Substitutions in a minibinder designed against Helcococcus regulatory protein RecX

RecX target sequence: MQITKISYDEQRSLFNIQLDTDEKFNISYEIYEKFALKTDQILDVELYNILEKENDYQNAKKVAENYLNYKSRTTHELINKLKSVTKNEKSINKVIEYYKRLDILNDKRYAEEFIKVYLTMKNESMTKTKYKLMQKGISAKMIDSILEGYDREIEYENIKIIFEKKYKNKDLSDFKEKQKAFRYLSSRGFQYDAIKRILG

Starting binder sequence (75 residues): GENELTLRVRFASEAAARAFRRSEAGEVQANALHQAGRKVAASLAGPASVLMKSRAKYEGDELIIVAEPAKPGDD

In silico complex, binder last:
């Protein structure tokens, strides 16, 4: 296999290496210099594999960059996204460690912001908030640690707000209507004791 | 219509924008601008909108970031 063209991509700060097989590799400046890559150079199997692995990493890193800028993501979400574009676990791990080092990927920060929004702006239950975060790959231990910083009164306030939105202008002196409200709030993840305190 | 916020960052030159884009510091700062844009857009969108998304484009000597409400089903 022979290098037929070398060009520089200014936007990505990467060298594009084209082979006589029509393969194209995105290569860091570091790799380009380390191996003194030149047009017409013949690649042995070892050097070809080095370039192929570097190309895989650089392509995965570009995908991650776009994915992380679009909105906040968890480590689990990024891993799953990267698995859709490469099977090379070393490339995935390198990308994950890169973005953790830059503090762009930070599961604790993600969970803290998510919980604040869900409890104080969306008026959701702690139970439902925890389940949604666990679906995003955040550990129960981390979630519980963050939730301990919240006053239980926020749960009661959220019950009142959700109840008033659903049952405004309804007479709950009827036992059956009160039972329906109880079941609804329970389905939203609110605890029995908290609902009972508010509904009596 | 949907509310959105557009941030425009103008560099001294097209070359300065490219240098920013390719650096690790530039990547960190661009991500911070995405987060800031989403926060400001959320505060301006009113009580119903709490989650935002953003996208970016480099054009000449500018970085343009648009923050807008996340759609149902956005990953």
């Amino acid at each position: 296999m022979q290098i037929t063209k070398i060009s520089y991509d200014e936007q990505r700060s990467l060298f594009n290496i084209q082979l006589d097989t029509d393969e194209k590799f995105n290569i860091s400046y570091e790799i380009y210099e380390k191996f003194a890559l030149k047009t017409d150079q013949i690649l042995d199997v070892e050097l070809y594999n080095i370039l192929e692995k570097e190309n895989d990493y650089q392509n995965a890193k570009k995908v991650a960059e776009n994915y992380l800028n679009y909105k906040s993501r968890t480590t689990h979400e990024l891993i799953n996204k990267l698995k859709s574009v490469t099977k090379n676990e070393k490339s995935i791990n390198k990308v994950i460690e890169y973005y953790k080092r830059l503090d762009i990927l930070n599961d604790k920060r993600y969970a803290e912001e998510f919980i604040k929004v869900y409890l104080t702006m969306k008026n959701e239950s702690m139970t439902k908030t925890k389940y949604k975060l666990m679906q995003k790959g955040i550990s129960a231990k981390m979630i519980d640690s963050i939730l301990e910083g919240y006053d239980r009164e926020i749960e009661y306030e959220n019950i009142k707000i959700i109840f008033e939105k659903k049952y405004k202008n309804k007479d709950l002196s009827d036992f059956k209507e009160k039972q329906k409200a109880f079941r609804y709030l329970s389905s939203r993840g609110f605890q029995y004791d908290a609902i009972k305190r508010i509904l009596g | 219509g949907e509310n959105e916020l557009t941030l425009r960052v103008r560099f001294a030159s097209e070359a300065a924008a490219r240098a920013f884009r390719r650096s690790e510091a530039g990547e960190v700062q661009a991500n911070a601008l995405h987060q800031a844009g989403r926060k400001v857009a959320a505060s301006l969108a009113g009580p119903a909108s709490v989650l935002m998304k953003s996208r970016a484009k480099y054009e000449g000597d500018e970085l343009i970031i648009v923050a807008e409400p996340a759609k149902p089903g956005d990953d």

The site centered on RecX L68 to R73, where a helix ran into a loop. Binder helix 2 lay against RecX N69 and a neighboring patch formed by Y98, Y99, L102 and I104, while binder strand 2 ran alongside RecX Y70. The intervening binder loop reached RecX V117, M121 and K122, and binder helix 1 met RecX E10 and S13. All structures, and all judgments of whether binding rose, fell or held, were computed rather than measured.

Design 1. Following L51E, the complex showed greatly improved predicted binding over the starting design. The leucine, in the binder loop, had rested against RecX K122, whereas the glutamate formed a salt bridge with RecX K71. A carboxylate probably suited this lysine-flanked position better than a hydrocarbon side chain. Binder N31 also gained a hydrogen bond to the RecX L68 backbone. The substitution was carried forward.

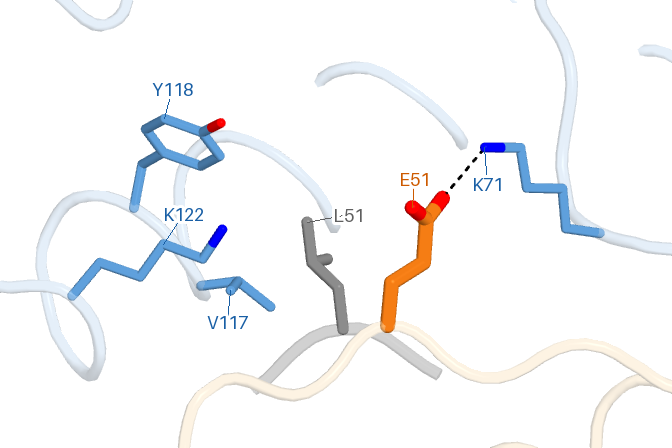
L51E is shown with RecX K71, V117, Y118 and K122, with the old side chain gray, the new one orange and target residues blue. Only one of the repeated predictions is pictured each time, with dashes for its possible hydrogen bonds; a bond that most other predictions lack is treated as absent in the text.

Design 2. The interaction made by the R21Y/E51A variant was predicted to be far weaker than that of the best design so far. R21, in binder helix 1, had hydrogen-bonded to the RecX Q11 backbone, and binder E51 had paired with RecX K71. The variant could not be placed reliably on the target, so its contacts were unknown. Losing the salt bridge was a plausible cause, although the tyrosine may have contributed. Neither substitution was kept.

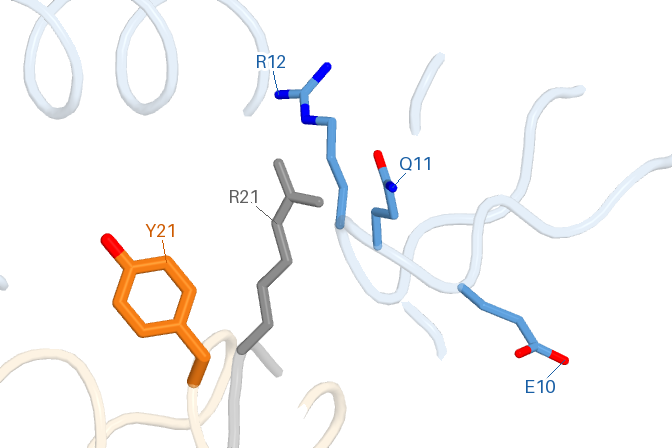
R21Y is shown with RecX E10, Q11 and R12.

Design 3. When E27K, N31I and P47L were introduced into the best design so far, predicted binding improved. In helix 2, E27K gave up a salt bridge with RecX K61 and hydrogen bonds to RecX Y98 and Y99, but replaced a like charge near RecX E65 with a lysine lying against it. N31I exchanged hydrogen bonds for packing against RecX E65, L68, Y99 and I104, a largely nonpolar surface suited to isoleucine. L47, in the binder loop, only grazed the target. The binder shifted, and its E24 took over the pairing with RecX K61. Charge relief and nonpolar burial may both have helped, but neither was isolated. All three substitutions were carried forward.

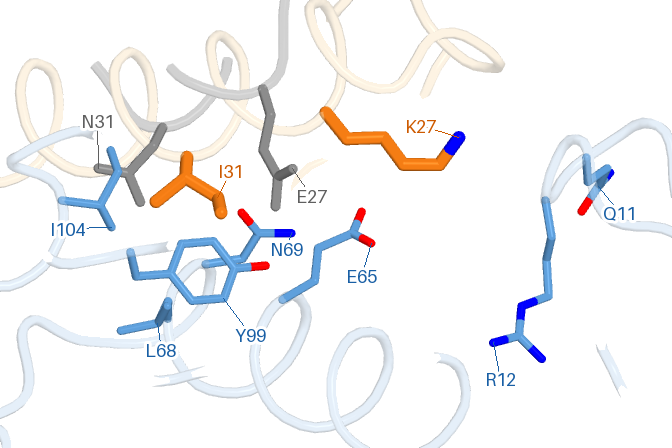
E27K and N31I are shown with RecX Q11, E65, L68, N69, Y99 and I104.

Design 4. Introducing E24R and D75E left the binder's predicted affinity essentially unchanged. In helix 2, residue 24 left RecX K61 and Y98 for a salt bridge with RecX E30, so one ion pair may have compensated for another. At the binder's C terminus, residue 75 traded a hydrogen bond to RecX Y67 and a salt bridge with RecX R73 for a hydrogen bond from its own backbone to that arginine. Neither substitution was kept.

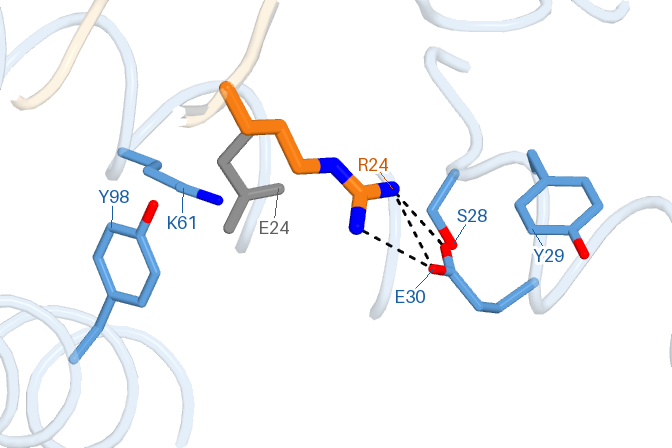
E24R is shown with RecX S28, Y29, E30, K61 and Y98.

Design 5. With A32R and V50S, the binder was predicted to bind RecX more tightly. The alanine in helix 2 had scarcely reached RecX I104, whereas the longer arginine hydrogen-bonded to the RecX L102 backbone. In the binder loop, serine kept the valine's contact with RecX Y110 but not that with F114. The gain could have come from the added reach, the smaller and more polar loop residue, or both. Both substitutions were carried forward.

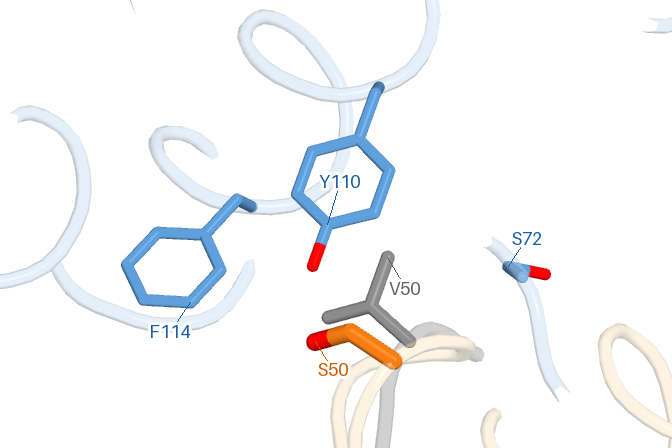
V50S is shown with RecX S72, Y110 and F114.

Design 6. Following R38T, S54H and A70Y, the complex showed severely impaired predicted binding. R38, in binder helix 2, had hydrogen-bonded to the backbone of RecX L68 and N69, while threonine made no lasting contact. The histidine in strand 2 preserved the serine's hydrogen bonds and pressed against RecX N69, Y70 and K71, and the new loop tyrosine also met the latter two. Loss of the arginine or crowding by the histidine may have outweighed the added packing. None was kept.

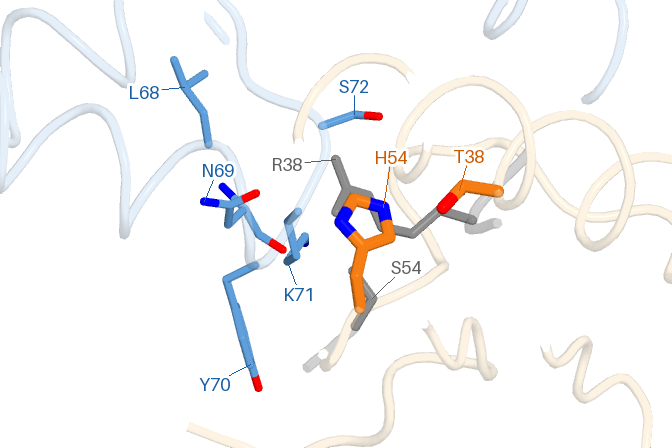
S54H and R38T are shown with RecX L68, N69, Y70, K71 and S72.

Design 7. The interaction made by the M52F variant roughly kept the predicted strength of the best design so far. Methionine and phenylalanine at this strand 2 position both only brushed RecX Y70 and K71, so the ring apparently had little surface to engage. The substitution was not kept.

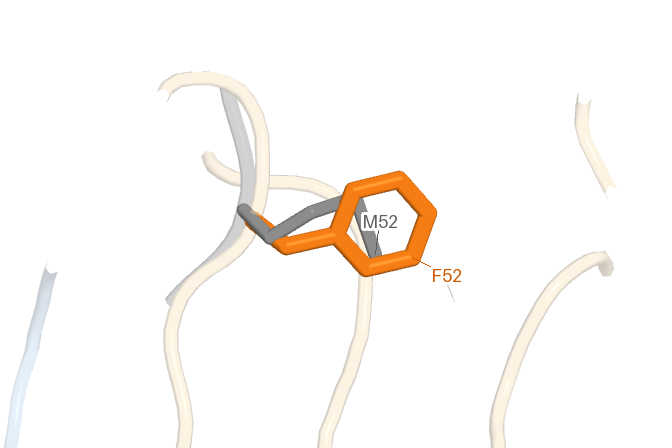
M52F is shown with no RecX residue close enough to be drawn.

Design 8. When R32I and Y58R were introduced, predicted binding held about steady. In helix 2, isoleucine replaced the hydrogen bond to the RecX L102 backbone with nonpolar contact against RecX I104, possibly an even exchange. Residue 58, in binder strand 2, made no persistent target contact in either form. Neither substitution was kept.

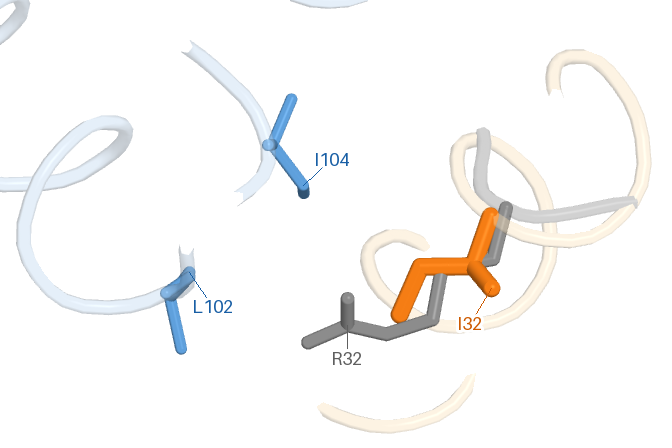
R32I is shown with RecX L102 and I104.

Design 9. Introducing S49N and R55F left predicted affinity about the same. In the binder loop, asparagine retained the hydrogen bond from its backbone to RecX E113, but its side chain lay against that glutamate where the serine's had hydrogen-bonded. In strand 2, phenylalanine rested on RecX Y70 as arginine had, suggesting that this contact did not require a charge. Neither substitution was kept.

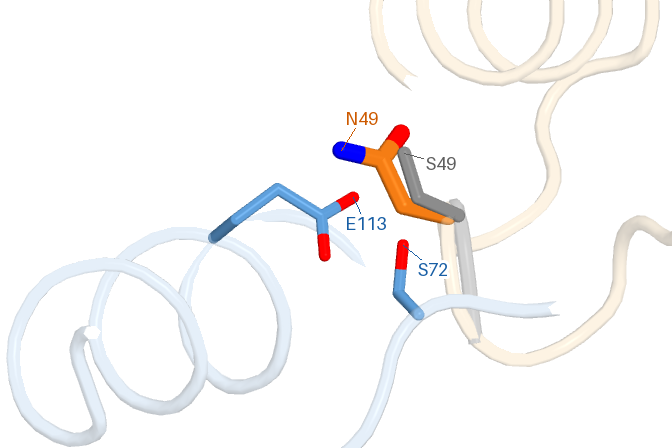
S49N is shown with RecX S72 and E113.

Design 10. With I31Y, L47I and S54V, the binder was expected to bind far less tightly. Tyrosine in helix 2 retained contact with RecX I104 but not E65, L68 or Y99, perhaps because its ring did not fit where isoleucine had. Valine in strand 2 lacked the hydroxyl that had bonded to the RecX N69 backbone. Binder loop residue 47 remained peripheral, making the other two changes the likelier causes. None was kept.

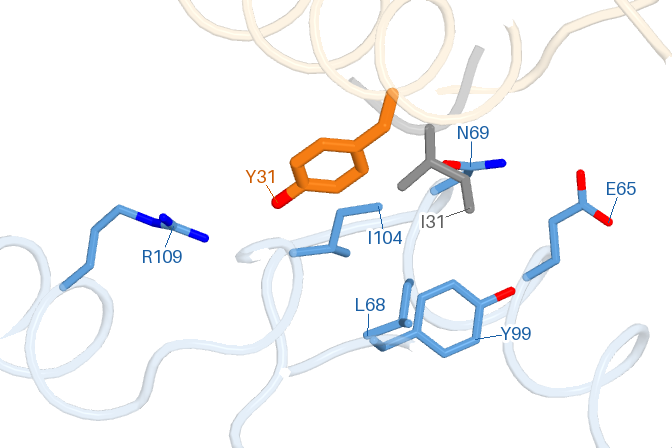
I31Y is shown with RecX E65, L68, N69, Y99, I104 and R109.

Design 11. Following S54F, the complex showed greatly impaired predicted binding. Strand 2 kept its main-chain pairing with RecX Y70, but the side-chain hydrogen bond to the RecX N69 backbone disappeared, as did the contact of binder R55 with RecX Y70. This lone substitution suggested that a small hydrogen-bond donor fitted against the target backbone much better than a bulky ring. Serine was retained.

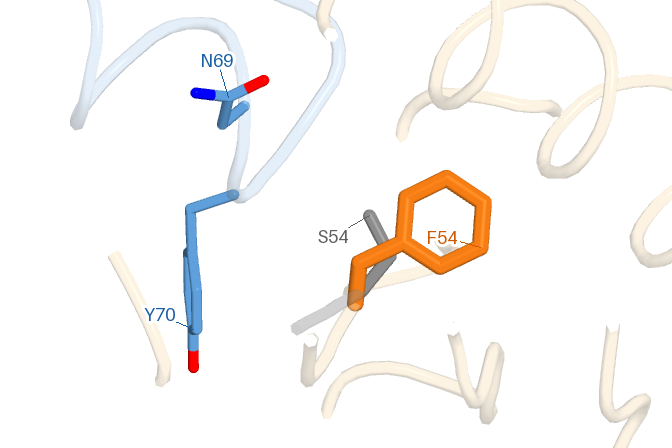
S54F is shown with RecX N69 and Y70.

Design 12. The interaction made by the S54E variant lost predicted strength against the best design so far, though less than with phenylalanine. Main-chain pairing with RecX Y70 again survived, while the bond to the RecX N69 backbone and some contacts elsewhere were lost. Polarity alone appeared insufficient, probably because a carboxylate cannot donate a hydrogen bond to a backbone carbonyl. The substitution was not kept.

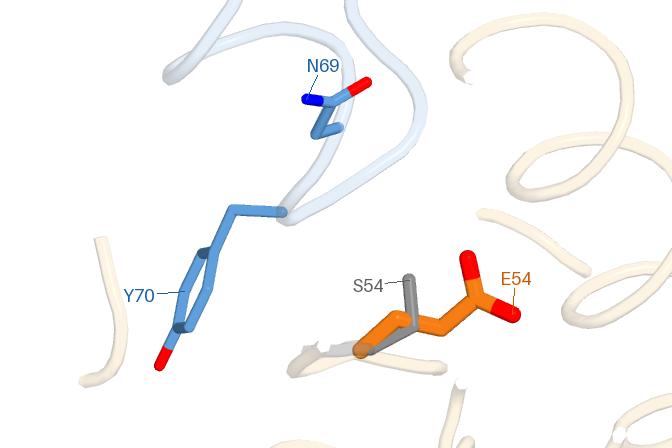
S54E is shown with RecX N69 and Y70.

Design 13. When A48M was introduced, computed binding stayed about level. The alanine in the binder loop had touched RecX V117, and methionine extended across RecX E113, F114, V117 and Y118. The contacts did not explain why this broader packing brought no gain. Alanine was retained.

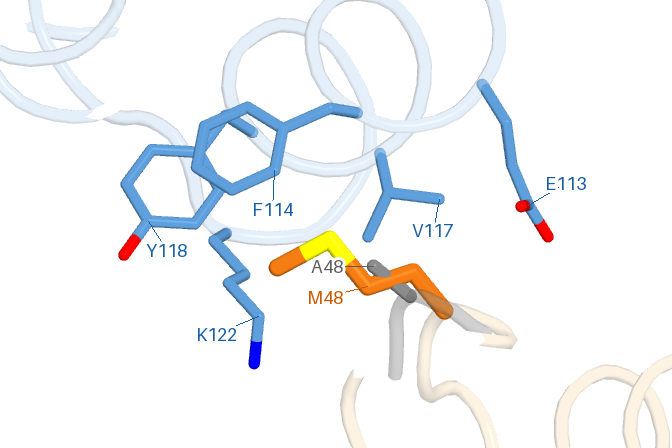
A48M is shown with RecX E113, F114, V117, Y118 and K122.

Design 14. Introducing V28L, R38A and G46P sharply decreased predicted affinity. Leucine in helix 2 reached RecX Y98 as well as L102, and proline in the loop engaged RecX M121 and K122. Alanine, however, lost the arginine's hydrogen bonds to the RecX L68 and N69 backbone and its contact with RecX K71. As in design 6, removal of binder R38 was a likely cause, since arginine complements the exposed carbonyls at a helix end, but it was not tested alone. None was kept.

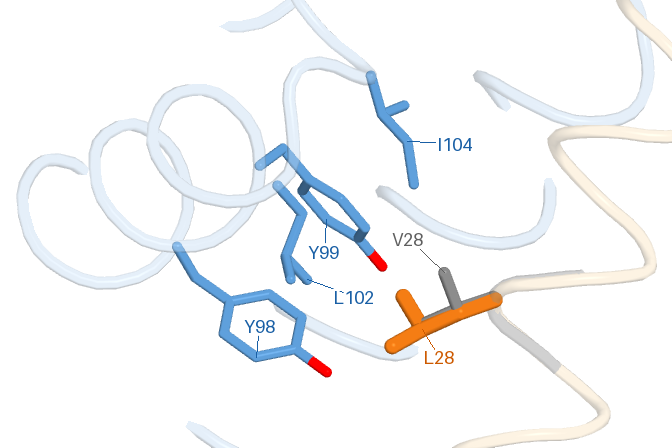
V28L is shown with RecX Y98, Y99, L102 and I104.

Design 15. With H34F, L47F and S54P, the binder was predicted to bind much less tightly, and no dependable model of the complex emerged. Binder H34 in helix 2 and S54 in strand 2 had both hydrogen-bonded to the RecX N69 backbone, while loop residue 47 had been marginal. Neither replacement side chain could supply those bonds, and proline, lacking an amide hydrogen, may also have disrupted pairing with RecX Y70. None was kept.

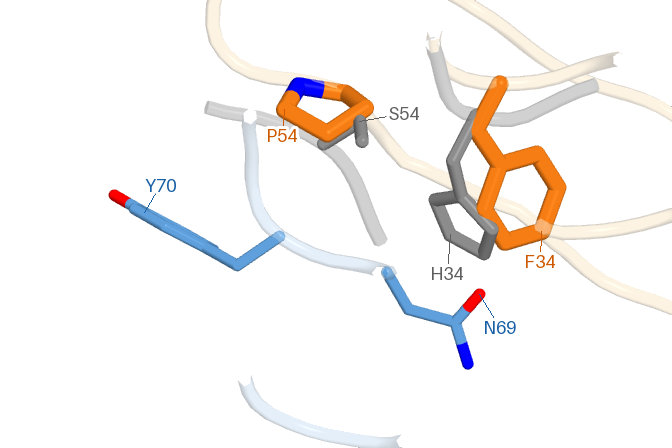
S54P and H34F are shown with RecX N69 and Y70.

Design 16. Following K53R, R55K and A70S, the complex showed essentially unchanged predicted binding. Both strand 2 residues still lay against RecX Y70, and binder R53 added a hydrogen bond to it. Lysine and arginine each offer a long side chain to an aromatic ring, which may explain the tolerance. Binder loop residue 70 only skimmed RecX K71 in either form. None was kept.

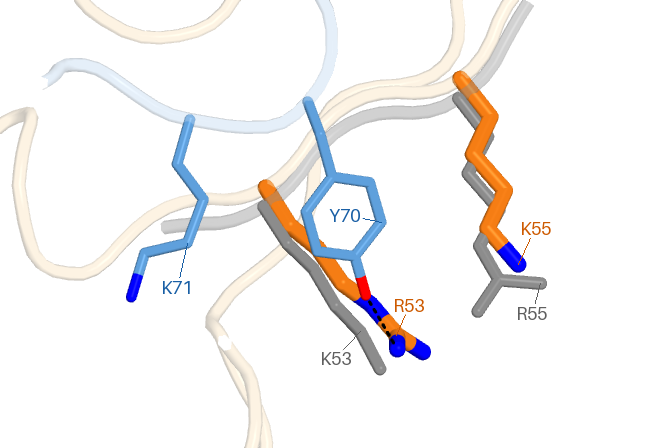
K53R and R55K are shown with RecX Y70 and K71.

Design 17. The interaction made by the N3E/Q35M/A45L variant approximately matched the best design so far in predicted strength. In helix 2, methionine lay against RecX I104, whose backbone the glutamine had hydrogen-bonded, apparently a comparable contribution. Binder residues 3, near the N terminus, and 45, in helix 2, had no stable target contact before or after. None was kept.

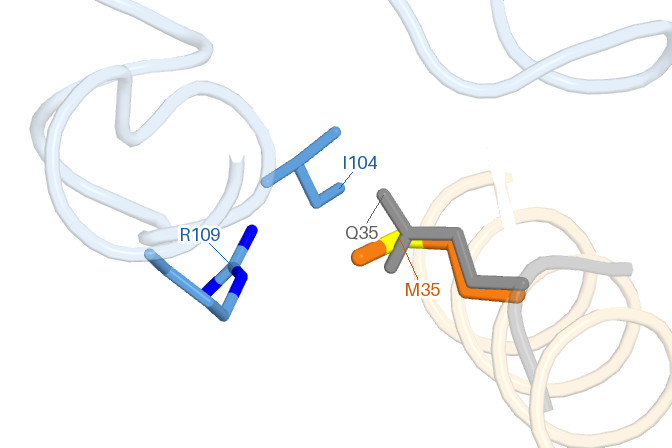
Q35M is shown with RecX I104 and R109.

Design 18. When I31R and R32P were introduced, predicted binding declined steeply, and the binder's position could not be established. The first substitution put a charge where isoleucine had met RecX L68, Y99 and I104. The second removed the side chain bonded to the RecX L102 backbone and placed proline within helix 2. Either charge burial or helix distortion could have been responsible. Neither substitution was kept.

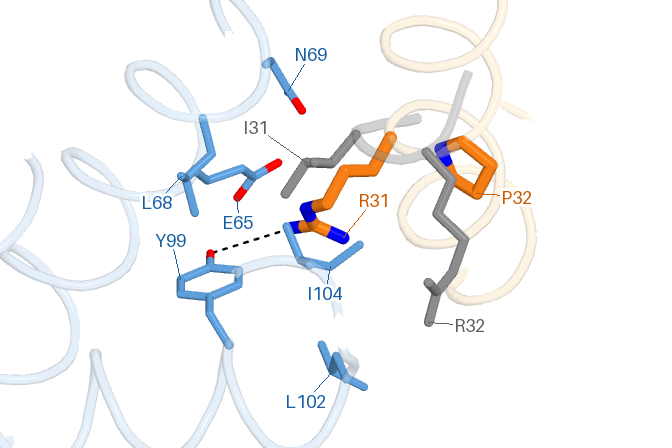
I31R and R32P are shown with RecX E65, L68, N69, Y99, L102 and I104.

The best design overall was design 5, which carried E27K, N31I, A32R, P47L, V50S and L51E. Its interface was modelled with confidence, and its predicted binding far exceeded that of the starting design.

Final binder sequence: GENELTLRVRFASEAAARAFRRSEAGKVQAIRLHQAGRKVAASLAGLASSEMKSRAKYEGDELIIVAEPAKPGDD

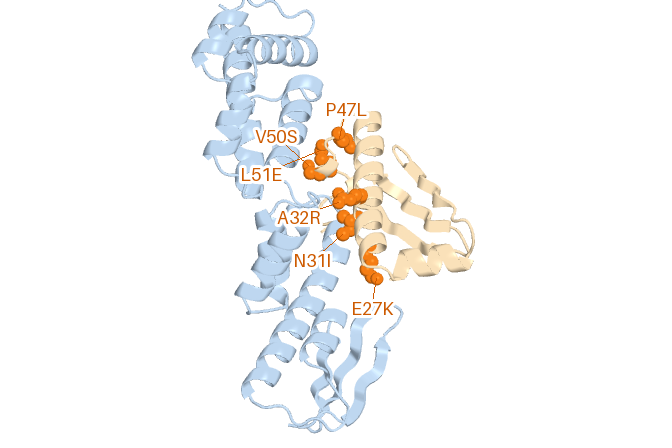
The final complex is shown with RecX pale blue, the binder pale orange and the side chains that differ from the start as orange spheres.

Taken together, the predictions favored a binder that satisfied the RecX backbone from L68 to Y70. Serine at binder position 54 had the most direct support, as a small donor on a strand paired with the target. Binder R38 and, less certainly, H34 appeared to serve the same region, although both were changed only in combination. The predictions also favored glutamate at binder position 51, which paired with RecX K71 initially and K122 in the final design. Combined substitutions pointed to a medium-sized aliphatic residue at binder position 31, against RecX L68, Y99 and I104, and to lysine over glutamate at binder position 27, beside RecX E65. Binder R32 and S50 were favored as a pair, though isoleucine appeared to serve equally at 32.

The changes tried at binder positions 24, 35, 48, 49, 52, 53, 55 and 75 made little predicted difference, even where they added contact. The predictions argued against bulky or acidic residues at binder position 54 and, on the evidence of combined changes, against shortening R38, removing the acid at 51, placing tyrosine or arginine at 31, or introducing proline at 32 or 54.